Mutations in a minibinder directed at a Mycobacteriales polyketide cyclase

The binder covers an exposed β-strand of a Mycobacteriales polyketide cyclase, together with the short helix and loop that precede it. All effects on binding described here are predictions drawn from computed structures, and neither has been measured.

Target sequence: MARAYASTVVNQNVDDVWNLVRTFDAVGRWIPGAKSCVTTTTGSPAQPIRRIILTDDTVVDETLVTLDDVRRVIRYQFTSSLPRGMRSFLGTAHVRPVTDGDRAFLEWISEFDCDATIETAIVRNIGTTLTKLIAAVAAEAEGLGTRDDR

Starting binder, 82 residues: MRSELTAMIKQPDGSVDTLKIIIEDSGEDDDPDIVEITIEINEFSKSGRRRRLYSKRVRMSLEEAERIRKEALELFLKAFGN

Modelled complex:
Amino acid sequence: MARAYASTVVNQNVDDVWNLVRTFDAVGRWIPGAKSCVTTTTGSPAQPIRRIILTDDTVVDETLVTLDDVRRVIRYQFTSSLPRGMRSFLGTAHVRPVTDGDRAFLEWISEFDCDATIETAIVRNIGTTLTKLIAAVAAEAEGLGTRDDR
Amino acid sequence: MRSELTAMIKQPDGSVDTLKIIIEDSGEDDDPDIVEITIEINEFSKSGRRRRLYSKRVRMSLEEAERIRKEALELFLKAFGN
């Protein structure tokens, strides 16, 4: 079982950051190498499913596992065959307030099972992806604070 | 009831085009088979700035709304992507 992790402080209040992170259908704007993402939300209770197509035509199907607005935690898993010997994948994002002002702590974790021979390379690749992902979220969230065009 | 579909396509210049389709109960109608379908097309700039390109809300039967949603998705993917 392998793990990749990234975190950052976002110069925006915790609720505005959480409103972005909790938006399951927005992830395609933040994942590097995503060219399209189609998300559907149906059922009662709602069970969102998203299909992400990467620039190399890899298809990643994900479903929402947890949406906890009290703790500001979102969790998702892959629902299709995983590339490169990966057998399982669980993604978690968590947004917490930073007590020294109107800021937020954003962390993102990927937990996965893969072949030991490729683990180091995959951990590095996913870690790079998470770093870019949180930077894209932060940039968009901080742009909300400067947008005033009524 | 509420059902949502969102599609996004990232363009070569880094902008993102999105289609959002919402099907939900009208609630206010005497006819329980009538739903409201909302179709939105937006563009997000590279920096995340959103621009509304199209928005329409129409009432129709659920069966018609689901057909329109499927067809609109197919057209969006063809027109904005490959």
């Amino acid at each position: 079982m392998a793990r990749a992790y990234a975190s950052t402080v976002v110069n925006q209040n915790v609720d505005d950051v959480w409103n972005l992170v909790r938006t399951f259908d927005a992830v395609g704007r933040w994942i590097p190498g995503a060219k399209s993402c189609v998300t559907t939300t149906t059922g009662s209770p709602a069970q969102p499913i998203r299909r992400i197509i990467l620039t190399d035509d890899t298809v990643v199907d994900e479903t929402l596992v947890t949406l906890d607005d009290v703790r500001r935690v979102i969790r998702y898993q892959f629902t299709s065959s995983l590339p490169r010997g990966m057998r399982s994948f669980l993604g978690t994002a968590h947004v917490r307030p930073v007590t020294d002002g109107d800021r937020a702590f954003l962390e993102w974790i990927s937990e996965f099972d893969c072949d030991a021979t490729i683990e180091t390379a995959i951990v590095r690749n996913i870690g790079t992806t998470l770093t870019k992902l949180i930077a894209a979220v932060a940039a968009e969230a901080e742009g909300l604070g400067t947008r005033d065009d009524r | 009831m509420r059902s949502e579909l969102t599609a996004m396509i990232k363009q070569p210049d880094g902008s993102v085009d999105t289609l959002k389709i919402i099907i939900e109960d009208s609630g206010e109608d005497d006819d329980p088979d009538i739903v409201e379908i909302t179709i939105e097309i937006n563009e997000f700039s590279k920096s995340g700035r959103r621009r509304r390109l199209y928005s329409k809300r129409v009432r129709m039967s659920l069966e018609e709304a689901e057909r329109i949603r499927k067809e609109a998705l197919e057209l969006f993917l063809k027109a904005f992507g490959n």

The binder's first strand pairs with the target strand through backbone hydrogen bonds, from binder E4, T6, M8 and K10 to target T41, T39, C37 and K35, respectively. Binder T6 also hydrogen-bonds to D25 in the target helix, while binder V16 and F44 rest against target R29. Each variant is made from and compared with the current lead, initially the starting design.

Adding M8->F to the binder should make binding far weaker. The methionine lies against target G28, R29 and C37, where helix and strand meet, and with phenylalanine the binder cannot be placed reliably. A rigid aromatic ring may be too bulky for this space.

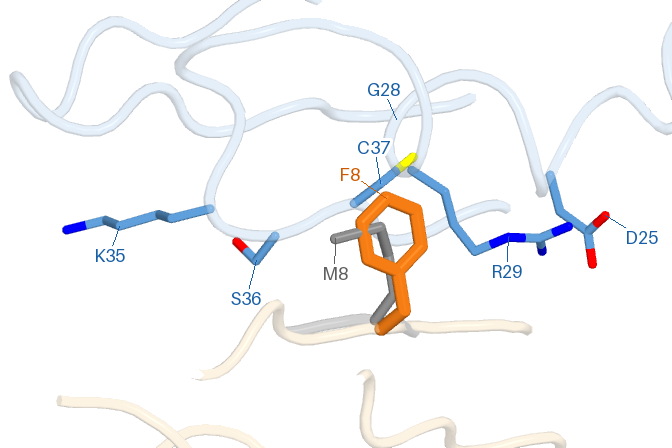
Binder M8->F near target G28, R29 and C37, with the old side chain gray, the new one orange and target residues blue. Each close-up shows one of several predicted models, with close polar atoms joined by dashes; the description keeps to bonds found in a majority of the models.

Within the binder, the M8->I change leaves predicted affinity about the same. Isoleucine keeps the backbone bond to target C37 and the packing on G28 and R29, but leans on A26 in place of C37. A salt bridge also appears between binder K20, on the second strand, and target D25. The starting design remains the lead.

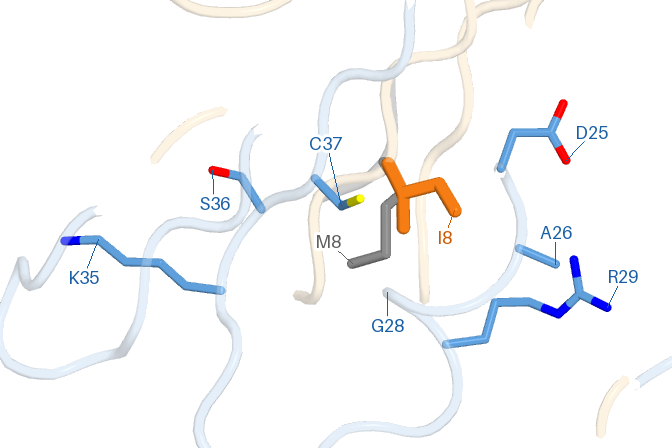
Binder M8->I near target A26, G28, R29 and C37.

Per the model, E4->S probably boosts affinity for the target. The glutamate sits close to target D25, another negative charge, and serine removes that pairing while keeping the backbone bond to target T41. Binder K20 gains a salt bridge to D25, although binder L5 loses its contact with target T40. Relief of charge repulsion is a likely explanation, and this variant becomes the current lead.

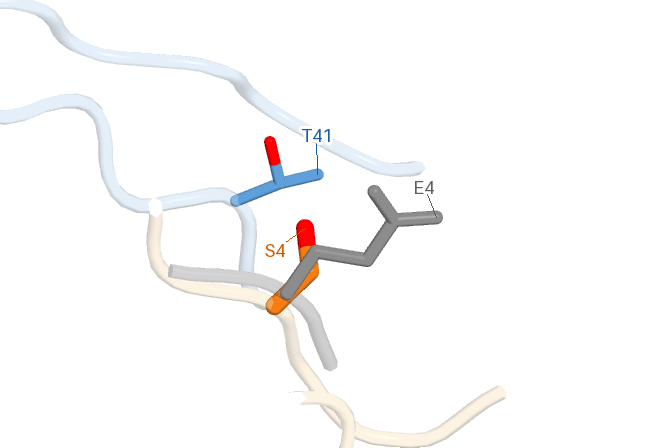
Binder E4->S beside target T41.

The S4->E + M8->P variant is predicted to be strongly detrimental. In the lead, these positions make backbone bonds to target T41 and C37, whereas the variant has no dependable bound arrangement. Glutamate could restore the repulsion, and proline lacks the amide hydrogen used in strand pairing, but their shares of the loss cannot be separated. Neither is kept.

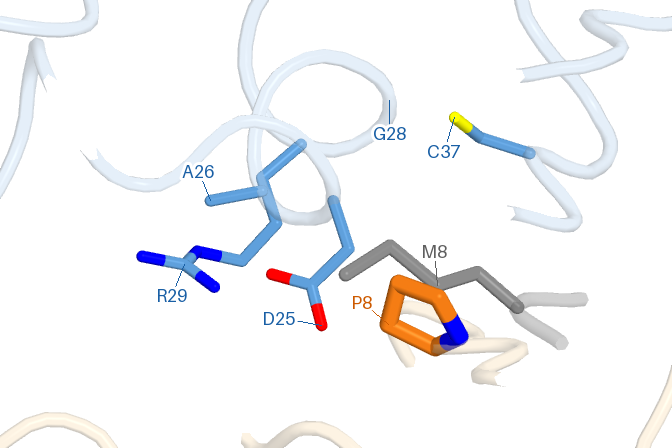
Binder M8->P near target A26, G28, R29 and C37.

With A7->G + I9->L in place, the binder is expected to bind about as well as the current lead. Glycine, like alanine, only grazes target C37 and V38, while leucine turns a marginal contact with target S36 into packing. Binder M8 also gains contact with S36 but leaves target A26 and R29. The pair is not carried forward.

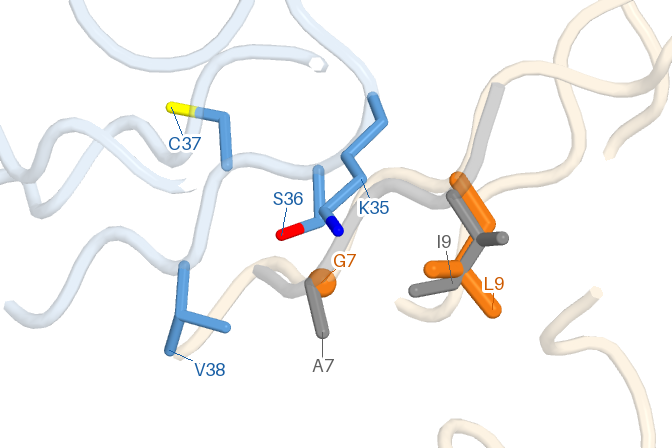
Binder A7->G + I9->L along target K35, S36, C37 and V38.

Introducing T6->M should make binding weaker. Methionine still lies against target D25 and keeps the backbone bond to T39, but it cannot replace the hydrogen bond from the threonine hydroxyl to D25. The salt bridge from binder K20 to that aspartate disappears too. These polar losses plausibly account for the result, and T6 stays.

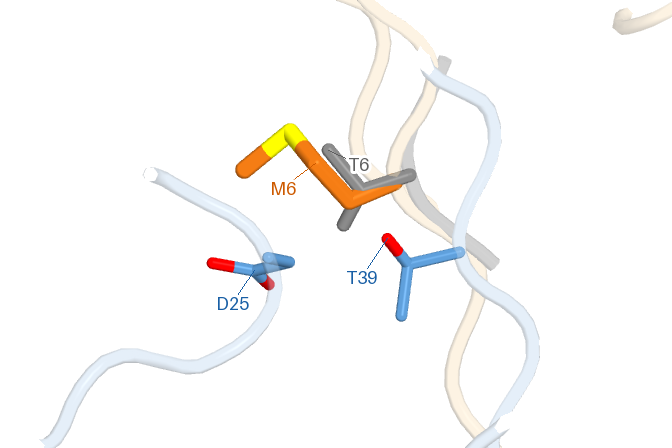
Binder T6->M beside target D25 and T39.

At the binder's N-terminus, the M1->F change decreases predicted affinity. Methionine brushes target T41, while phenylalanine finds no lasting partner. Elsewhere, binder L5 gains contact with target V38 and binder K10 with target G28 and R29, but binder K20 loses its salt bridge to target D25. That loss may contribute, though the local contacts explain little. The lead is unchanged.

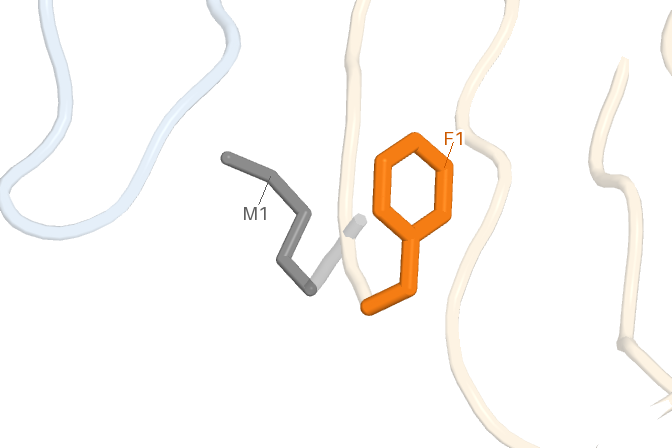
Binder M1->F, with the old binder laid onto the new pose and no target residue near enough to draw.

According to the model, S3->E + A7->V probably raises affinity. Glutamate packs against target T42 as serine does, and valine settles against target V38, which alanine scarcely reaches. Binder S4 also gains a further hydrogen bond to target T41. Valine suits a β-strand and offers more nonpolar surface, but this comparison alone cannot credit either mutation. Both enter the current lead.

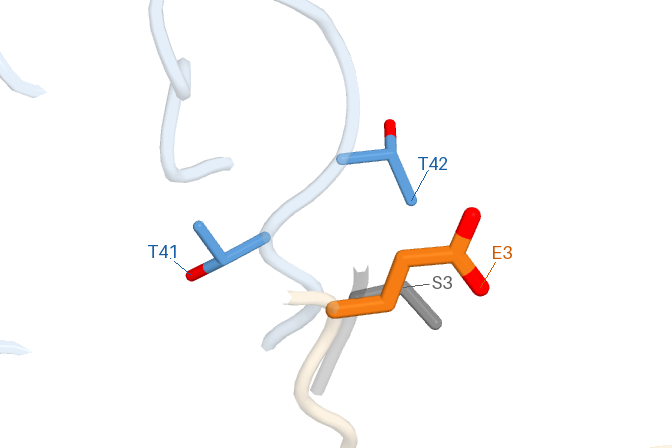
Binder S3->E beside target T41 and T42.

For the F44->M variant, the predicted effect is negligible. Phenylalanine, on the binder's third strand, rests on target R29. Methionine preserves that contact and also reaches target E140 in a second helix, without evident benefit, so F44 is retained.

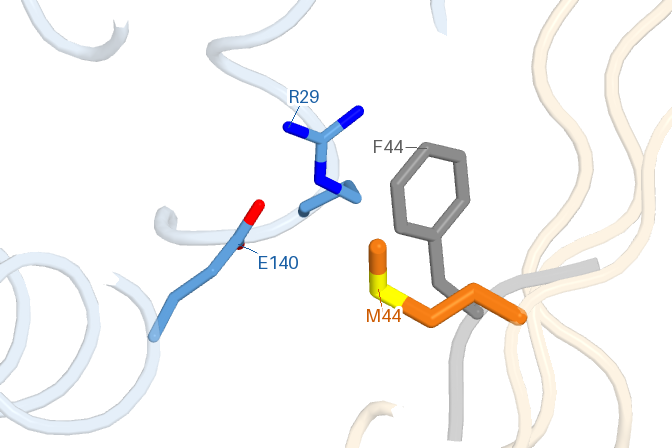
Binder F44->M with target R29 and E140.

With F44->R in place, modeled binding is much the same. Arginine keeps the packing against target R29 and forms a salt bridge with target E140, but it also brings a positive charge close to R29. The attraction and repulsion may offset each other, and the mutation is not adopted.

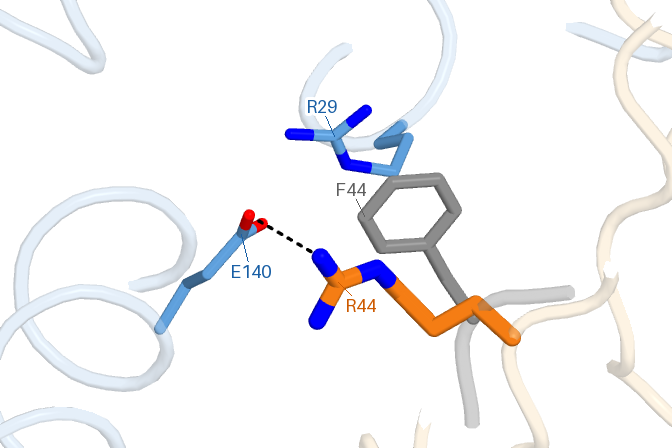
Binder F44->R with target R29 and E140.

Adding R49->S to the binder should make little difference to binding. This fourth-strand arginine has no persistent contact with the target, and serine only skims target R147. The position appears peripheral, and the lead stands.

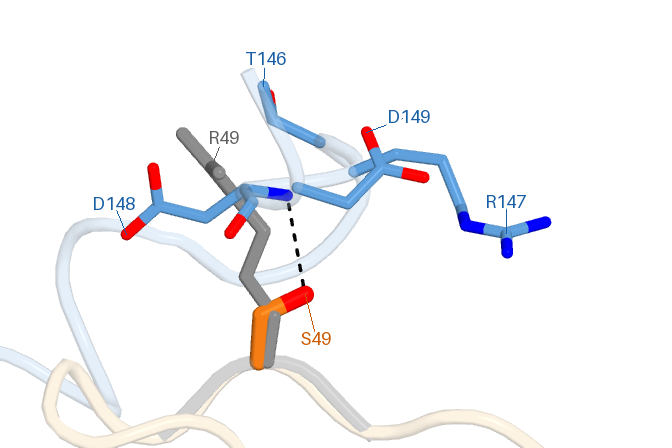
Binder R49->S near target T146, R147, D148 and D149.

The T6->K change sharply decreases the binder's predicted affinity. Lysine replaces the threonine hydrogen bond to target D25 with a salt bridge and keeps the backbone bond to T39. However, binder K20 loses its own bridge to D25, and binder E3 loses contact with target T42. As with methionine, a long side chain seems a poor substitute for the compact threonine, even with a complementary charge. T6 is kept.

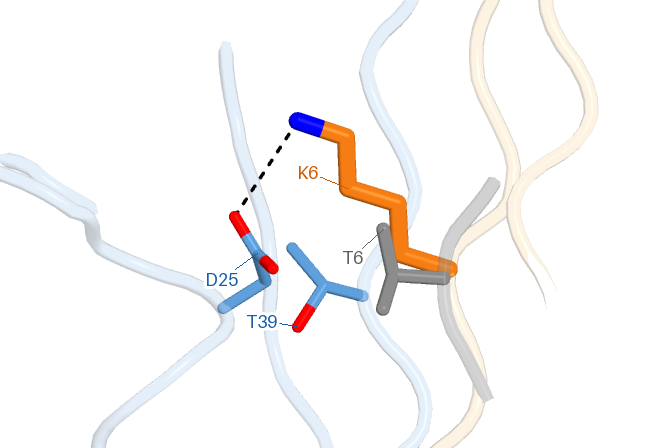
Binder T6->K beside target D25 and T39.

Per the model, M8->L + F44->S probably does little to affinity. Leucine keeps the contacts with target G28 and C37 and trades S36 for A26, while serine gives up most of the packing on target R29. Binder K10 gains a hydrogen bond to the backbone of target G28. The mutations may each be neutral or may compensate for one another, and neither is retained.

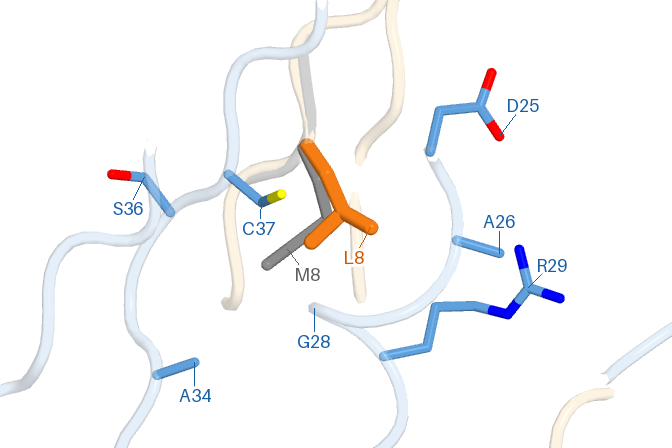
Binder M8->L near target A26, G28, S36 and C37.

The R50->A variant is computed to be inconsequential. The arginine, also on the fourth strand, holds no stable contact with the target, and alanine makes only glancing contact with target R147 and R150. The current lead is unchanged.

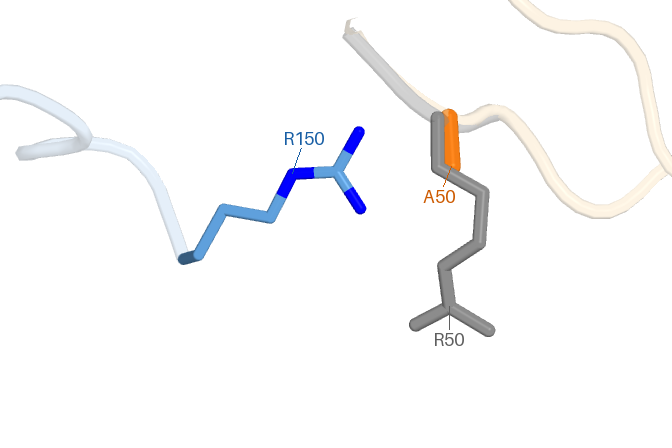
Binder R50->A near target R150.

With R50->L in place, the binder is again expected to bind about equally well. Leucine lightly touches target R147, where arginine has no regular partner. A larger nonpolar side chain apparently finds little to pack against here, and R50 stays.

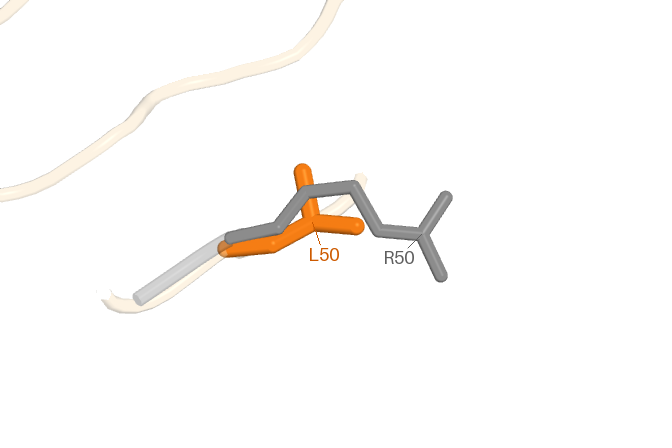
Binder R50->L, with no target residue close enough to be shown.

Adding I9->D + F44->Q should make binding far weaker. The contacts do not explain this, since position 9 remains at the fringe of target K35 and S36, and glutamine lies on target R29 as phenylalanine does. Aspartate is the likelier cause, because it favors β-strands much less than isoleucine and position 44 tolerates other replacements, but it is not tested alone. Both mutations are discarded.

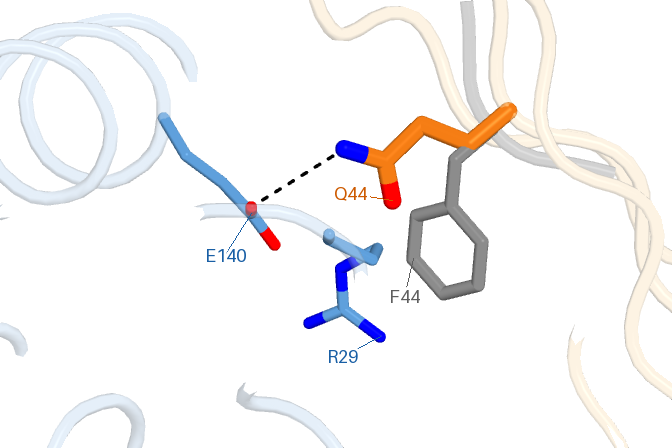
Binder F44->Q with target R29 and E140.

Within the binder, the M8->N change increases predicted affinity. In the current lead, methionine packs against target G28, S36 and C37. Asparagine keeps only the G28 packing and the backbone bond to C37, so no new contact accounts for the gain. A small polar side chain may be easier to accommodate beside the backbone of the target helix. This variant becomes the current lead.

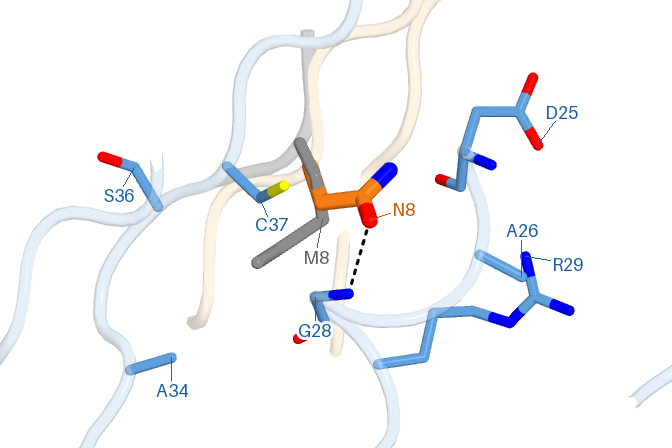
Binder M8->N near target G28, S36 and C37.

In the model, F44->Y probably leaves affinity about where it is. Both rings lie against target R29 and E140 in this background, and the added hydroxyl picks up no hydrogen bond to the target. Phenylalanine is retained.

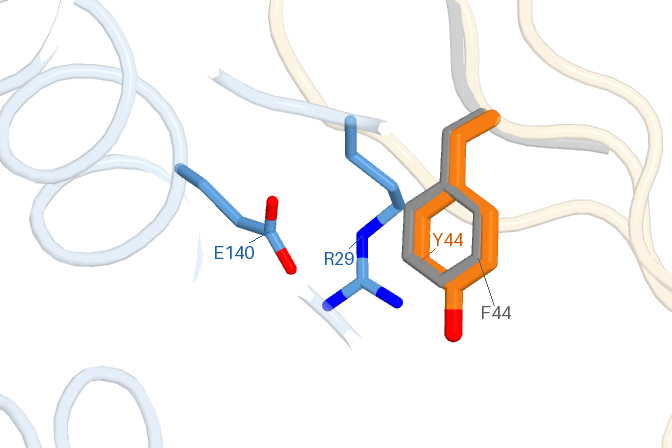
Binder F44->Y with target R29 and E140.

The E3->S variant is predicted to be roughly neutral. Glutamate packs against target T42, whereas the restored serine only brushes T41 and T42. This suggests that the earlier gain from S3->E + A7->V owes more to valine, although the reversion is made with N8 present. The lead keeps E3.

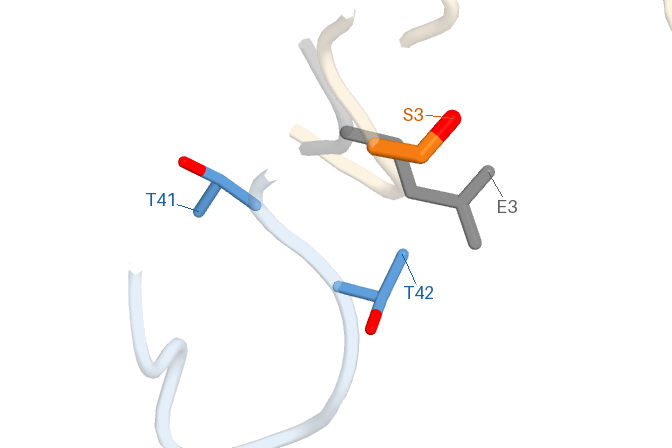
Binder E3->S beside target T41 and T42.

The best design overall carries S3->E + E4->S + A7->V + M8->N. It is predicted to bind far better than the starting design, and its interface is modeled with confidence.

Final binder sequence: MRESLTVNIKQPDGSVDTLKIIIEDSGEDDDPDIVEITIEINEFSKSGRRRRLYSKRVRMSLEEAERIRKEALELFLKAFGN

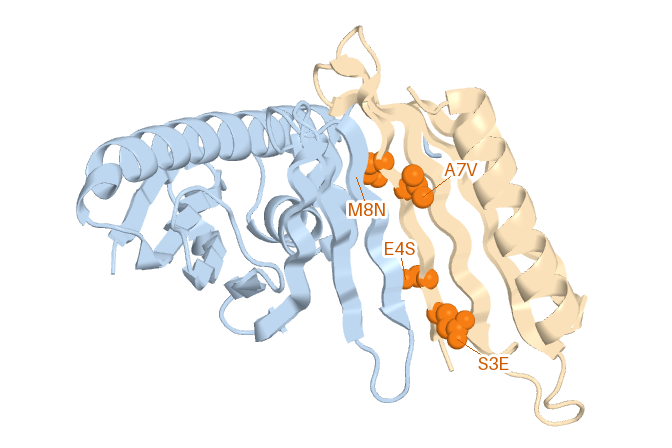
The final complex, with the target pale blue, the binder pale orange and side chains that differ from the start as orange spheres.

The predictions favor a binder whose first strand pairs with the target through the backbone at positions 4, 6, 8 and 10. Around target D25, they favor a small neutral residue such as serine at binder position 4 and a hydrogen-bonding threonine at position 6. Binder K20 adds a salt bridge to D25, although gaining that bridge does not always improve a design. Asparagine does best at position 8, where aliphatic side chains are also tolerated, and valine at position 7 appears useful against target V38. Binder K10, which hydrogen-bonds to the backbone of target I31 and A34, and binder V16, on target R29, also form part of the interface but are never varied.

The predictions disfavor an acidic residue at binder position 4, long side chains at position 6 and phenylalanine at positions 1 or 8. Proline at position 8 and aspartate at position 9, both poor strand formers, are suspect as well, though each appears only alongside another mutation. Binder positions 3, 44, 49 and 50 accept the single replacements tried with little predicted effect.